# Nanobody against a Desulfovibrionales nucleotidyltransferase: a walk through the interface

## The surface under the binder

The surface this nanobody covers is mostly helix, with a strand edge and a short loop alongside. Its middle is greasy, built from isoleucine, leucine, alanine and methionine side chains, and charged residues ring the rim. The target is a predicted nucleotidyltransferase from Desulfovibrionales, and the chain modelled may be only one domain of it.

Target sequence: MKTEDMLHTIRQTLTDPDIRLAILFGSQTSGKTHAGSDADVALALNVEMSPYRRGDLSARLSEALGCEVDVADLRTAQGEFLAQIILGGEVAVKRDTSLLAELAIRAMAYREDMRPMLLRALKDKVRRSLNG

Starting nanobody: QVQLVESGGGLAQAGGSLRLSCAASGRTSSINAMAWFRQPPGKEREFVAAGTTSGPTTYYADSVKGRFTISRDNAKNTVYLQMNSLKPEDTAVYYCAALRVTESSTKLFDFYWGQGTQVTVSS

Co-folded model of the target and the binder:
Amino acid sequence: MKTEDMLHTIRQTLTDPDIRLAILFGSQTSGKTHAGSDADVALALNVEMSPYRRGDLSARLSEALGCEVDVADLRTAQGEFLAQIILGGEVAVKRDTSLLAELAIRAMAYREDMRPMLLRALKDKVRRSLNG
Amino acid sequence: QVQLVESGGGLAQAGGSLRLSCAASGRTSSINAMAWFRQPPGKEREFVAAGTTSGPTTYYADSVKGRFTISRDNAKNTVYLQMNSLKPEDTAVYYCAALRVTESSTKLFDFYWGQGTQVTVSS
């Protein structure tokens, strides 16, 4: 399943009004997809996600996408994990742009402290793409 | 697009106060957050404070919590950084930043940076 098809399916599955953000991240956003590959989706609800709600949303997304979907809570994500989601992910649901901006500032603040390492990683990614 | 101009920097003594301003002009209605960063001498740029334009949410680096306060005047499209209890380690060039959430799914954010204002704190 292509990334744009996954984003469309996620958007159609996640119609609950308390779901404010949904971001597809990890191996799916790197362009590497395989049959039976896990997908990673980060969500922000109106409040911190309960274990029951996380399990329910993971099951609904797994059924809709036809693969195992791991769900992360954006409200508790921090550091490199948050930065990976926000700076490397693709947005399916964007119902709270203020929250998304808040998370972006936190991710950028973390990555600015690590800027030399980030610039080196980006250069390696571009070099690999050009040589491939 | 968006231009940011910082002011209010200068020389302060340890324990003193300064207030920085950052005026935004251009397409300011699309700005979702504003932030302050700083670059100490010989060090990388680091986060100081940020706030969203549409709500009360603010964030501070641990090193400035309780001493610095970010605030905003929506009518003037201006963000402020009130810096109290200044320390020599607060010496840096302070940069204002503005963030816009794009409509694109592939590029989520645009960032705009000011030219910076020098803050020097002597002992």

Numbering simply runs along each chain as shown, so it won't match the usual antibody schemes. Nothing here was measured: the structures are models, and every effect I report rests on a structure prediction model's score for the interface.

In the starting model, CDR3 did most of the covering. The binder's L99, V101, L108, F109 and F111 lay over the greasy middle, from the target's I86 and V91 across to L100, A101, A104 and M108. CDR2 worked the rim, with T52, T57 and Y59 at the target's E102 and Y59 also at R106. From CDR1, N32 and A33 met the target's A101 and I105.

## Along the CDR3 loop

The first mutant carried L99V, near the start of CDR3. L99 rested against the target's A101, a small greasy contact. Against the best design so far, which was still the starting one, L99V was predicted to tie on affinity, so it was not carried forward. In the model V99 met I105 instead of A101, and the binder's F37 and W113 both gained contact with M108. One greasy side chain replaced another, which probably explains the small effect.

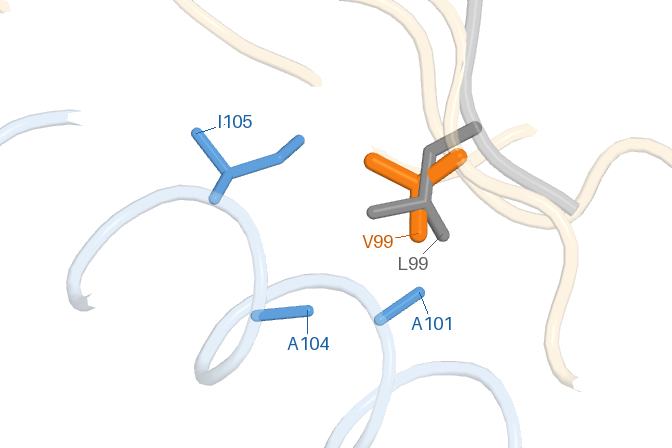
Close-up of L99V, with the old side chain in gray, the new one in orange and the target's A101, A104 and I105 in blue. These views use one predicted model apiece and draw its polar contacts as dashes; a bond that most other predictions lack is treated as absent in the text.

Next came S105T, further along the loop. S105 made only light contact with the target's E90 and V91. If I had to sum up S105T in a word, it'd be neutral, as predictions go, and the starting design stayed in place. T105 still brushed E90 and V91 and added a faint touch on R11. Threonine keeps serine's hydroxyl and adds one methyl, likely too little to matter at such a loose contact.

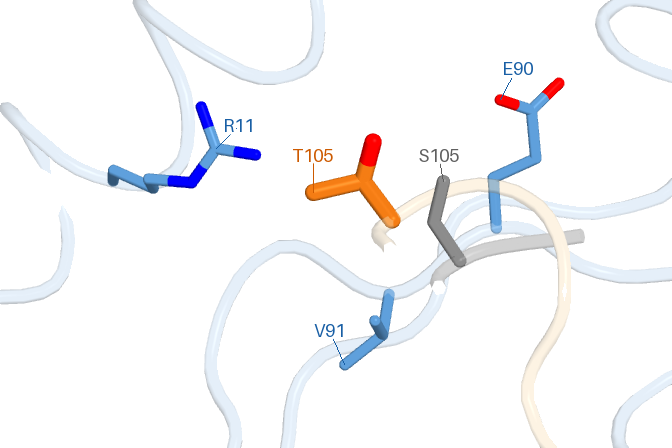
Close-up of S105T beside the target's R11, E90 and V91.

The neighbouring substitution was S104N, where serine grazed the target's K94 and little else. The modelled grip of the S104N mutant neither tightened nor loosened, and the best design so far was unchanged. N104 also just grazed K94, while the binder's V101 lost its contact with A101. Swapping one small, uncharged polar residue for another at the edge probably changed little that counts.

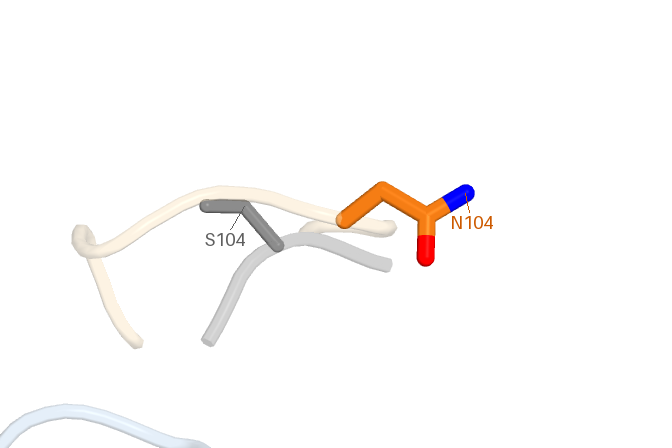
Close-up of S104N, with the old binder laid onto the new pose and no target residue close enough to draw.

F111L took the far end of CDR3, where F111 lay against the target's M108. According to the structural model, F111L increased binding to the target, and it was carried forward. L111 itself had less contact with M108 than phenylalanine did. The gains were elsewhere: the backbone of K107 hydrogen-bonded to K94, and L108 reached I23 and L100. V101 lost A101, and F109 lost I86. A smaller side chain at 111 may have let the loop settle better, though that is only an inference.

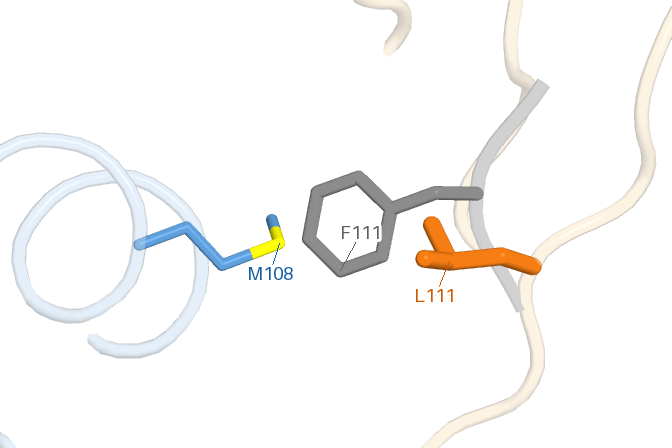
Close-up of F111L beside the target's M108.

With L111 in place, the next mutant was V101F, mid-loop, where V101 sat against the target's T97. In our computational screen, V101F was predicted to weaken binding, and by a large margin, so V101 stayed. The model couldn't place this mutant on the target with any confidence, so there are no new contacts to read. The likely reason is size: phenylalanine is much bulkier than valine, and this spot may lack the room.

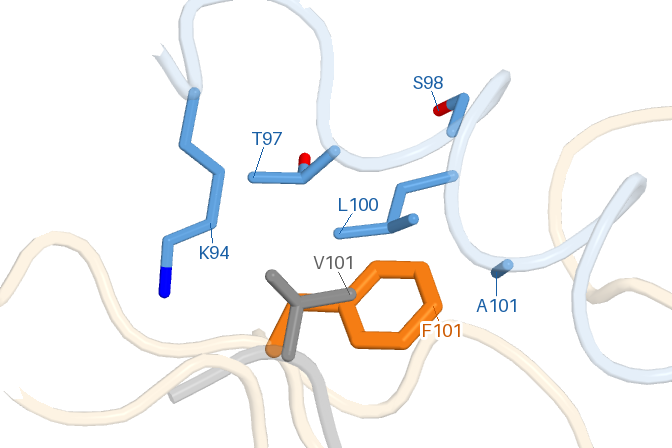
Close-up of V101F, laid onto the earlier design's pose, with the target's K94, T97, S98, L100 and A101.

T106S followed, at a position where threonine only skimmed the target's V91. The T106S mutant bound the target about equally, probably, as far as the prediction goes, and it was not kept. S106 skimmed V91 in the same way. Serine is threonine without a methyl group, and with so little contact to lose, a flat result is what I'd expect.

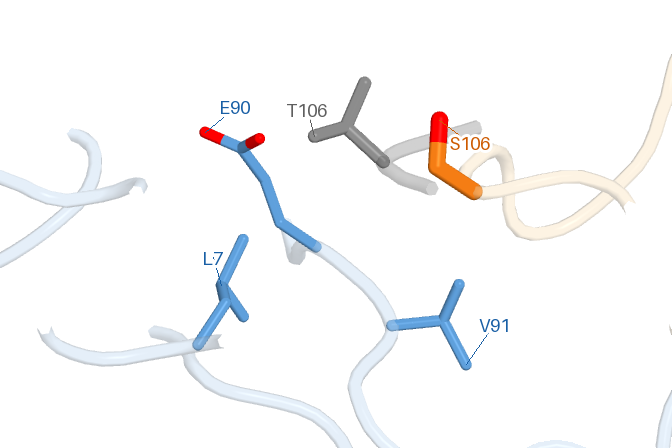
Close-up of T106S beside the target's L7, E90 and V91.

R100Y changed a residue near the start of CDR3 that had no steady contact with the target. Against the best design so far, the R100Y mutant was predicted to win on affinity, and it joined L111 in the design carried forward. Y100 had no steady contact either. Around it, the binder's F47 gained M108, E46 came up against E112 despite their matching negative charges, and N32 lost A101. These contacts don't really explain the gain, and I'd leave the cause open.

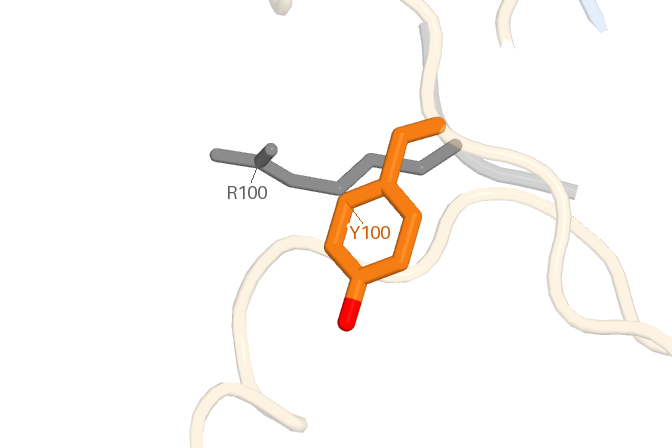
Close-up of R100Y, with no target residue close enough to draw.

L108Y went to the greasiest contact in the loop. L108 was nestled among the target's I23, I86, G89, E90, V91 and L100. If I had to sum up the predicted effect of L108Y in a word, it'd be worse, and by a lot, so L108 stayed. Y108's side chain did hydrogen-bond to the backbone of G89 and E90, but it lost I23 and L100. A bulkier, more polar ring probably suits this greasy site poorly, and the new bonds didn't make up for it.

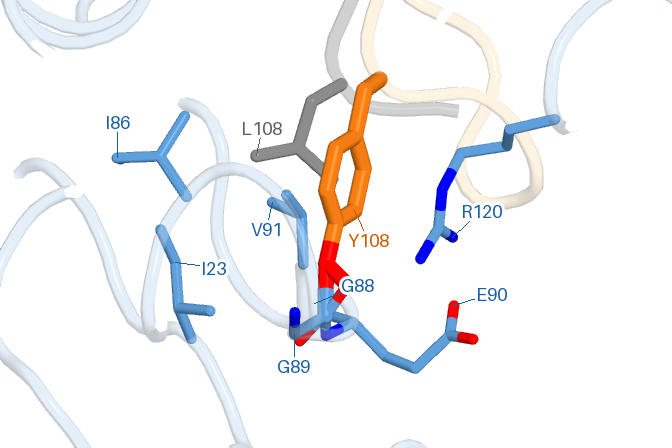
Close-up of L108Y, with the old binder laid onto the new pose, beside the target's I23, I86, G88, G89, E90, V91 and R120.

## CDR1, then CDR3 again

A33F moved to CDR1. A33 faced the target's helix and had slight contact with I105. The predicted grip of the A33F mutant on the target loosened badly, and alanine was retained. As with V101F, the model gave no pose it could stand behind, so the new contacts can't be read. Phenylalanine is far larger than alanine, and crowding against the helix is the plain suspect.

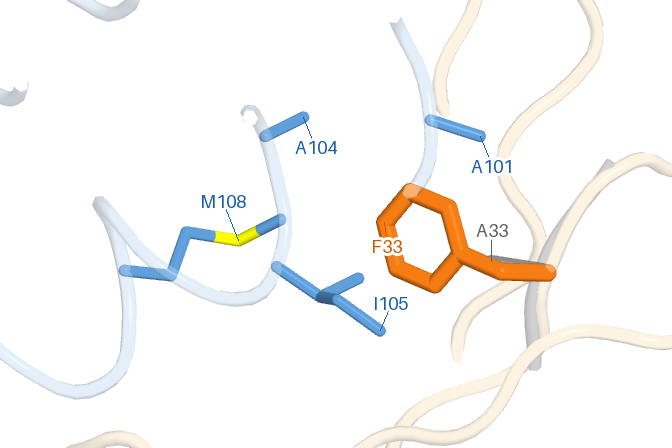
Close-up of A33F, laid onto the earlier design's pose, with the target's A101, A104, I105 and M108.

L108M returned to the greasy site, where L108 still touched I23, I86, G89, E90, V91 and L100. According to the structural model, L108M increased binding to the target, so M108 joined L111 and Y100 in the best design so far. (The target has an M108 of its own, so I'll say whose is whose.) The binder's M108 kept all six of leucine's contacts, while S54 lost its hydrogen bond to S98. Methionine is greasy like leucine but longer and more flexible, which may help it fill the site.

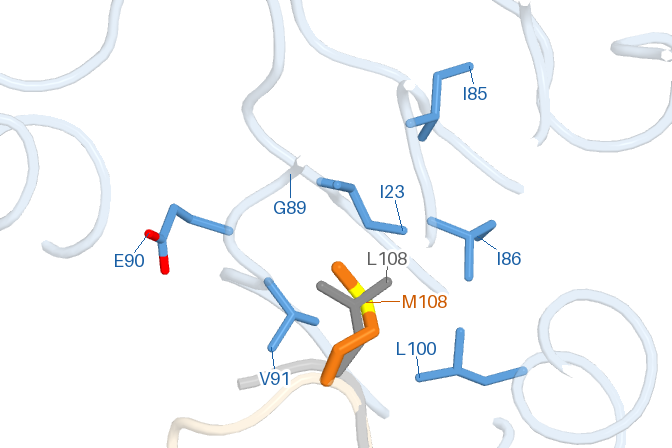
Close-up of L108M beside the target's I23, I85, I86, G89, E90, V91 and L100.

E103Q removed a negative charge in the middle of CDR3. E103 lay against the target's T97, with the positively charged K94 nearby. In our computational screen, E103Q was predicted to weaken binding, again by a large margin, and E103 stayed. Q103 left T97 and had only a faint touch on K94. The backbone bond from S105 to K94 disappeared, as did V101's contact with A101, while S54 regained its bond to S98. Glutamine is close to glutamate in size, so the lost charge near K94 is a reasonable suspect.

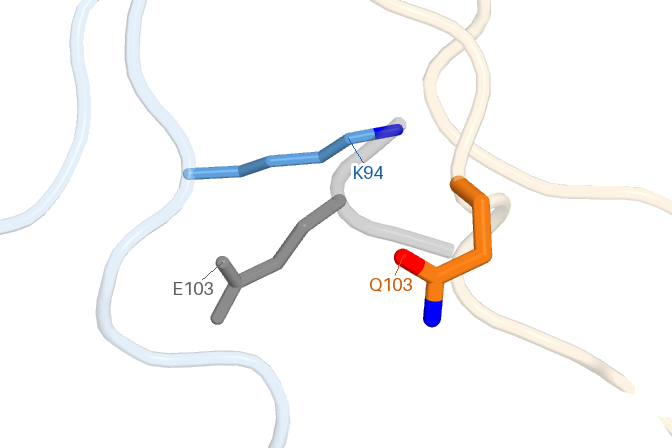
Close-up of E103Q, with the old binder laid onto the new pose, beside the target's K94.

## CDR2 and the rest of CDR3

G51W put the largest side chain in place of the smallest, in CDR2, where G51 lightly met the target's I105. The G51W mutant bound the target about equally, probably, on the model's evidence, and G51 was kept. W51 had no steady contact of its own. Nearby, A33 and F47 both gained I105 and T52 hydrogen-bonded to E102, but T57 lost E102. Those shifts may roughly cancel, and the ring seems to be tolerated without being used.

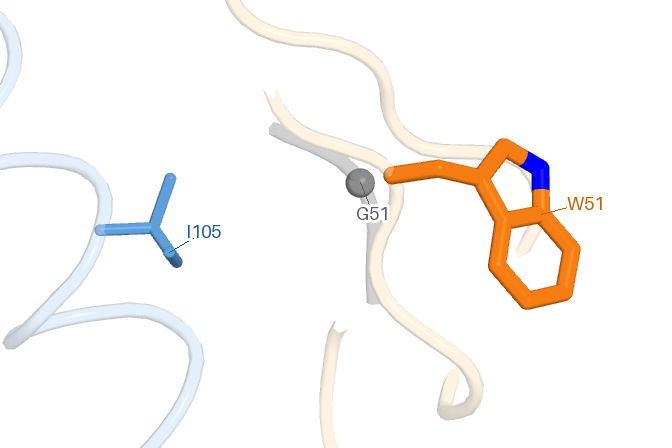
Close-up of G51W beside the target's I105.

M108W tested the widest ring at the greasy site, replacing the binder's methionine and its contacts with I23, I86, G89, E90, V91 and L100. Against the best design so far, the M108W mutant was predicted to lose on affinity, heavily, and methionine stayed. W108 kept I86, V91 and L100, added A104 and hydrogen-bonded to the backbone of I86, but it lost I23, G89 and E90. V101 also let go of K94, L100 and A101. As with tyrosine, a bulky, rigid ring is probably a poor fit here.

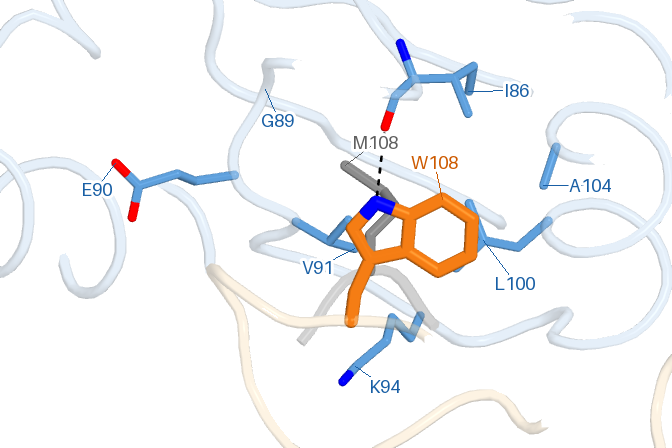
Close-up of M108W beside the target's I86, G89, E90, V91, K94, L100 and A104.

L111N put a polar side chain at the far end of CDR3, where L111 had a light contact with the target's M108. If I had to sum up the predicted effect of L111N in a word, it'd be worse, by a wide margin, and L111 stayed. N111 had no steady contact, and the whole pose shifted. F47 lost the target's M108 and V101 lost A101, though L99 gained M108 and F109 gained I86. Asparagine is polar where leucine is greasy, which likely suits this neighbourhood badly.

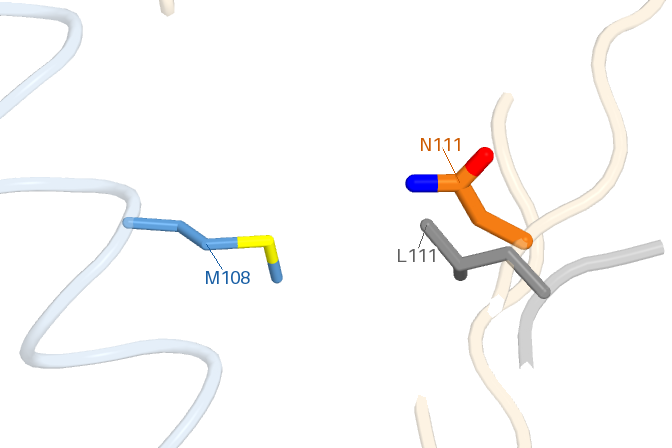
Close-up of L111N beside the target's M108.

T57S was a small trim in CDR2, where T57 rested against the target's E102. The modelled grip of the T57S mutant neither tightened nor loosened, so T57 was kept. S57 still touched E102 and now hydrogen-bonded to it, Y59 also bonded to E102, and S54 bonded to S98. That looks like a gain on paper, and the contacts don't explain why the prediction stayed flat.

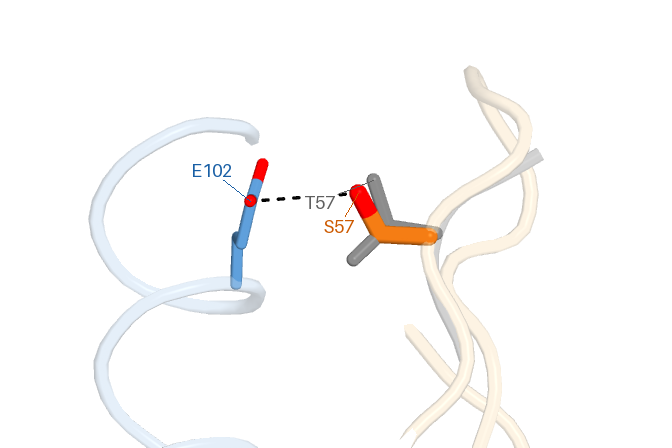
Close-up of T57S beside the target's E102.

E103Y went back to the mid-loop glutamate, still resting against the target's T97. According to the structural model, E103Y decreased binding to the target, by a large amount, and E103 stayed again. Y103 left T97 and only grazed K94. T102 and the backbone of S104 hydrogen-bonded to K94, but the backbone bond from S105 was lost. Tyrosine, like glutamine, lacks glutamate's negative charge, so the same suspicion applies, though its size may also play a part.

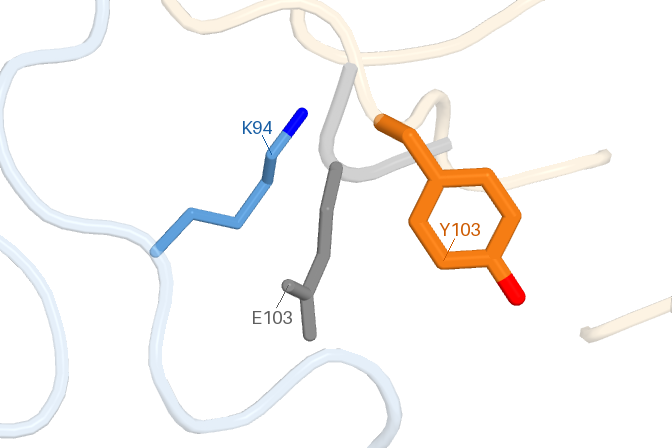
Close-up of E103Y, with the old binder laid onto the new pose, beside the target's K94.

L111F restored the original phenylalanine, this time with Y100 and M108 present in the binder. L111 had its usual light contact with the target's M108. In our computational screen, L111F was predicted to weaken binding, plainly but not drastically, and L111 stayed. F111 did sit more fully against the target's M108, yet V101 lost A101, and the backbone bond to K94 moved from S105 to S104. The larger ring may disturb the loop more than its own contact repays.

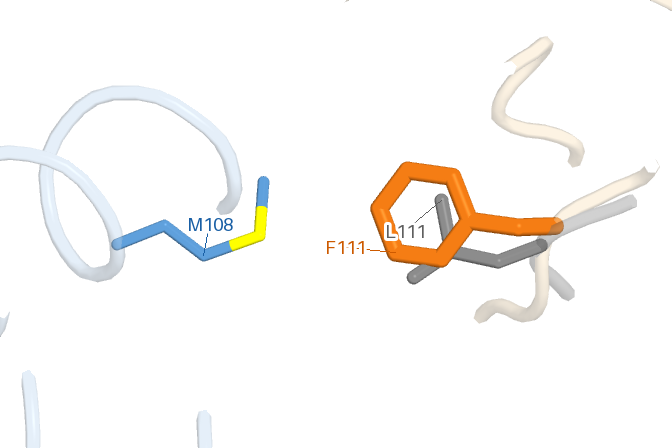
Close-up of L111F beside the target's M108.

The overall best was therefore the starting nanobody with F111L, R100Y and L108M, predicted to bind far better than the start.

Final design: QVQLVESGGGLAQAGGSLRLSCAASGRTSSINAMAWFRQPPGKEREFVAAGTTSGPTTYYADSVKGRFTISRDNAKNTVYLQMNSLKPEDTAVYYCAALYVTESSTKMFDLYWGQGTQVTVSS

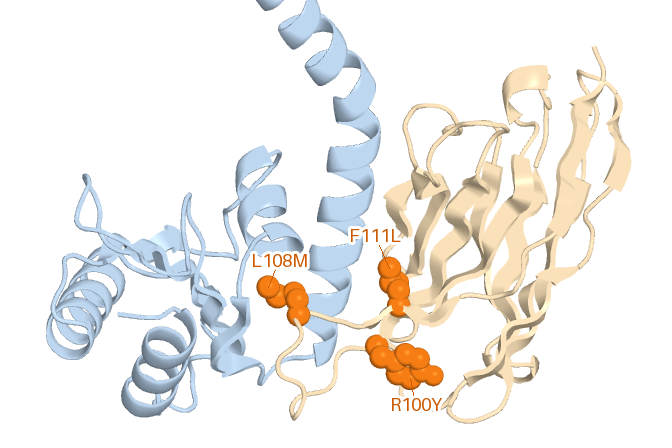
The whole final complex, with the target in pale blue, the binder in pale orange and the side chains that differ from the start as orange spheres.

## What this target wants from a binder

The predictions favor a long, greasy, flexible side chain at 108, facing the target's I23, I86, V91 and L100. Methionine did better than leucine, and both did far better than tyrosine or tungsten-sized tryptophan, even though each ring gained a hydrogen bond. At 111 they favor leucine over phenylalanine, in two different backgrounds, and strongly disfavor asparagine. Leucine touches little there, so its benefit probably comes through the loop around it.

Keep glutamate at 103. Both uncharged replacements were predicted to be far worse, which fits a need for negative charge near the target's K94, though the model shows no direct salt bridge. Keep 33 and 101 small, since phenylalanine at either cost the model its confident placement. Tyrosine beat arginine at 100 for reasons the contacts don't show.

Positions 51, 57, 99, 104, 105 and 106 tolerated the one change tried at each, so they look like poor places to expect large gains from similar swaps. The final model also leans on F47 against the target's M108, A109 and E112, on Y59 at R106, and on an E44 salt bridge with R115, but none of these was varied, so their worth is untested.

The broader lesson is to fit the greasy middle with flexible side chains, be wary of large rings that face it, and not count a new hydrogen bond as a gain by itself.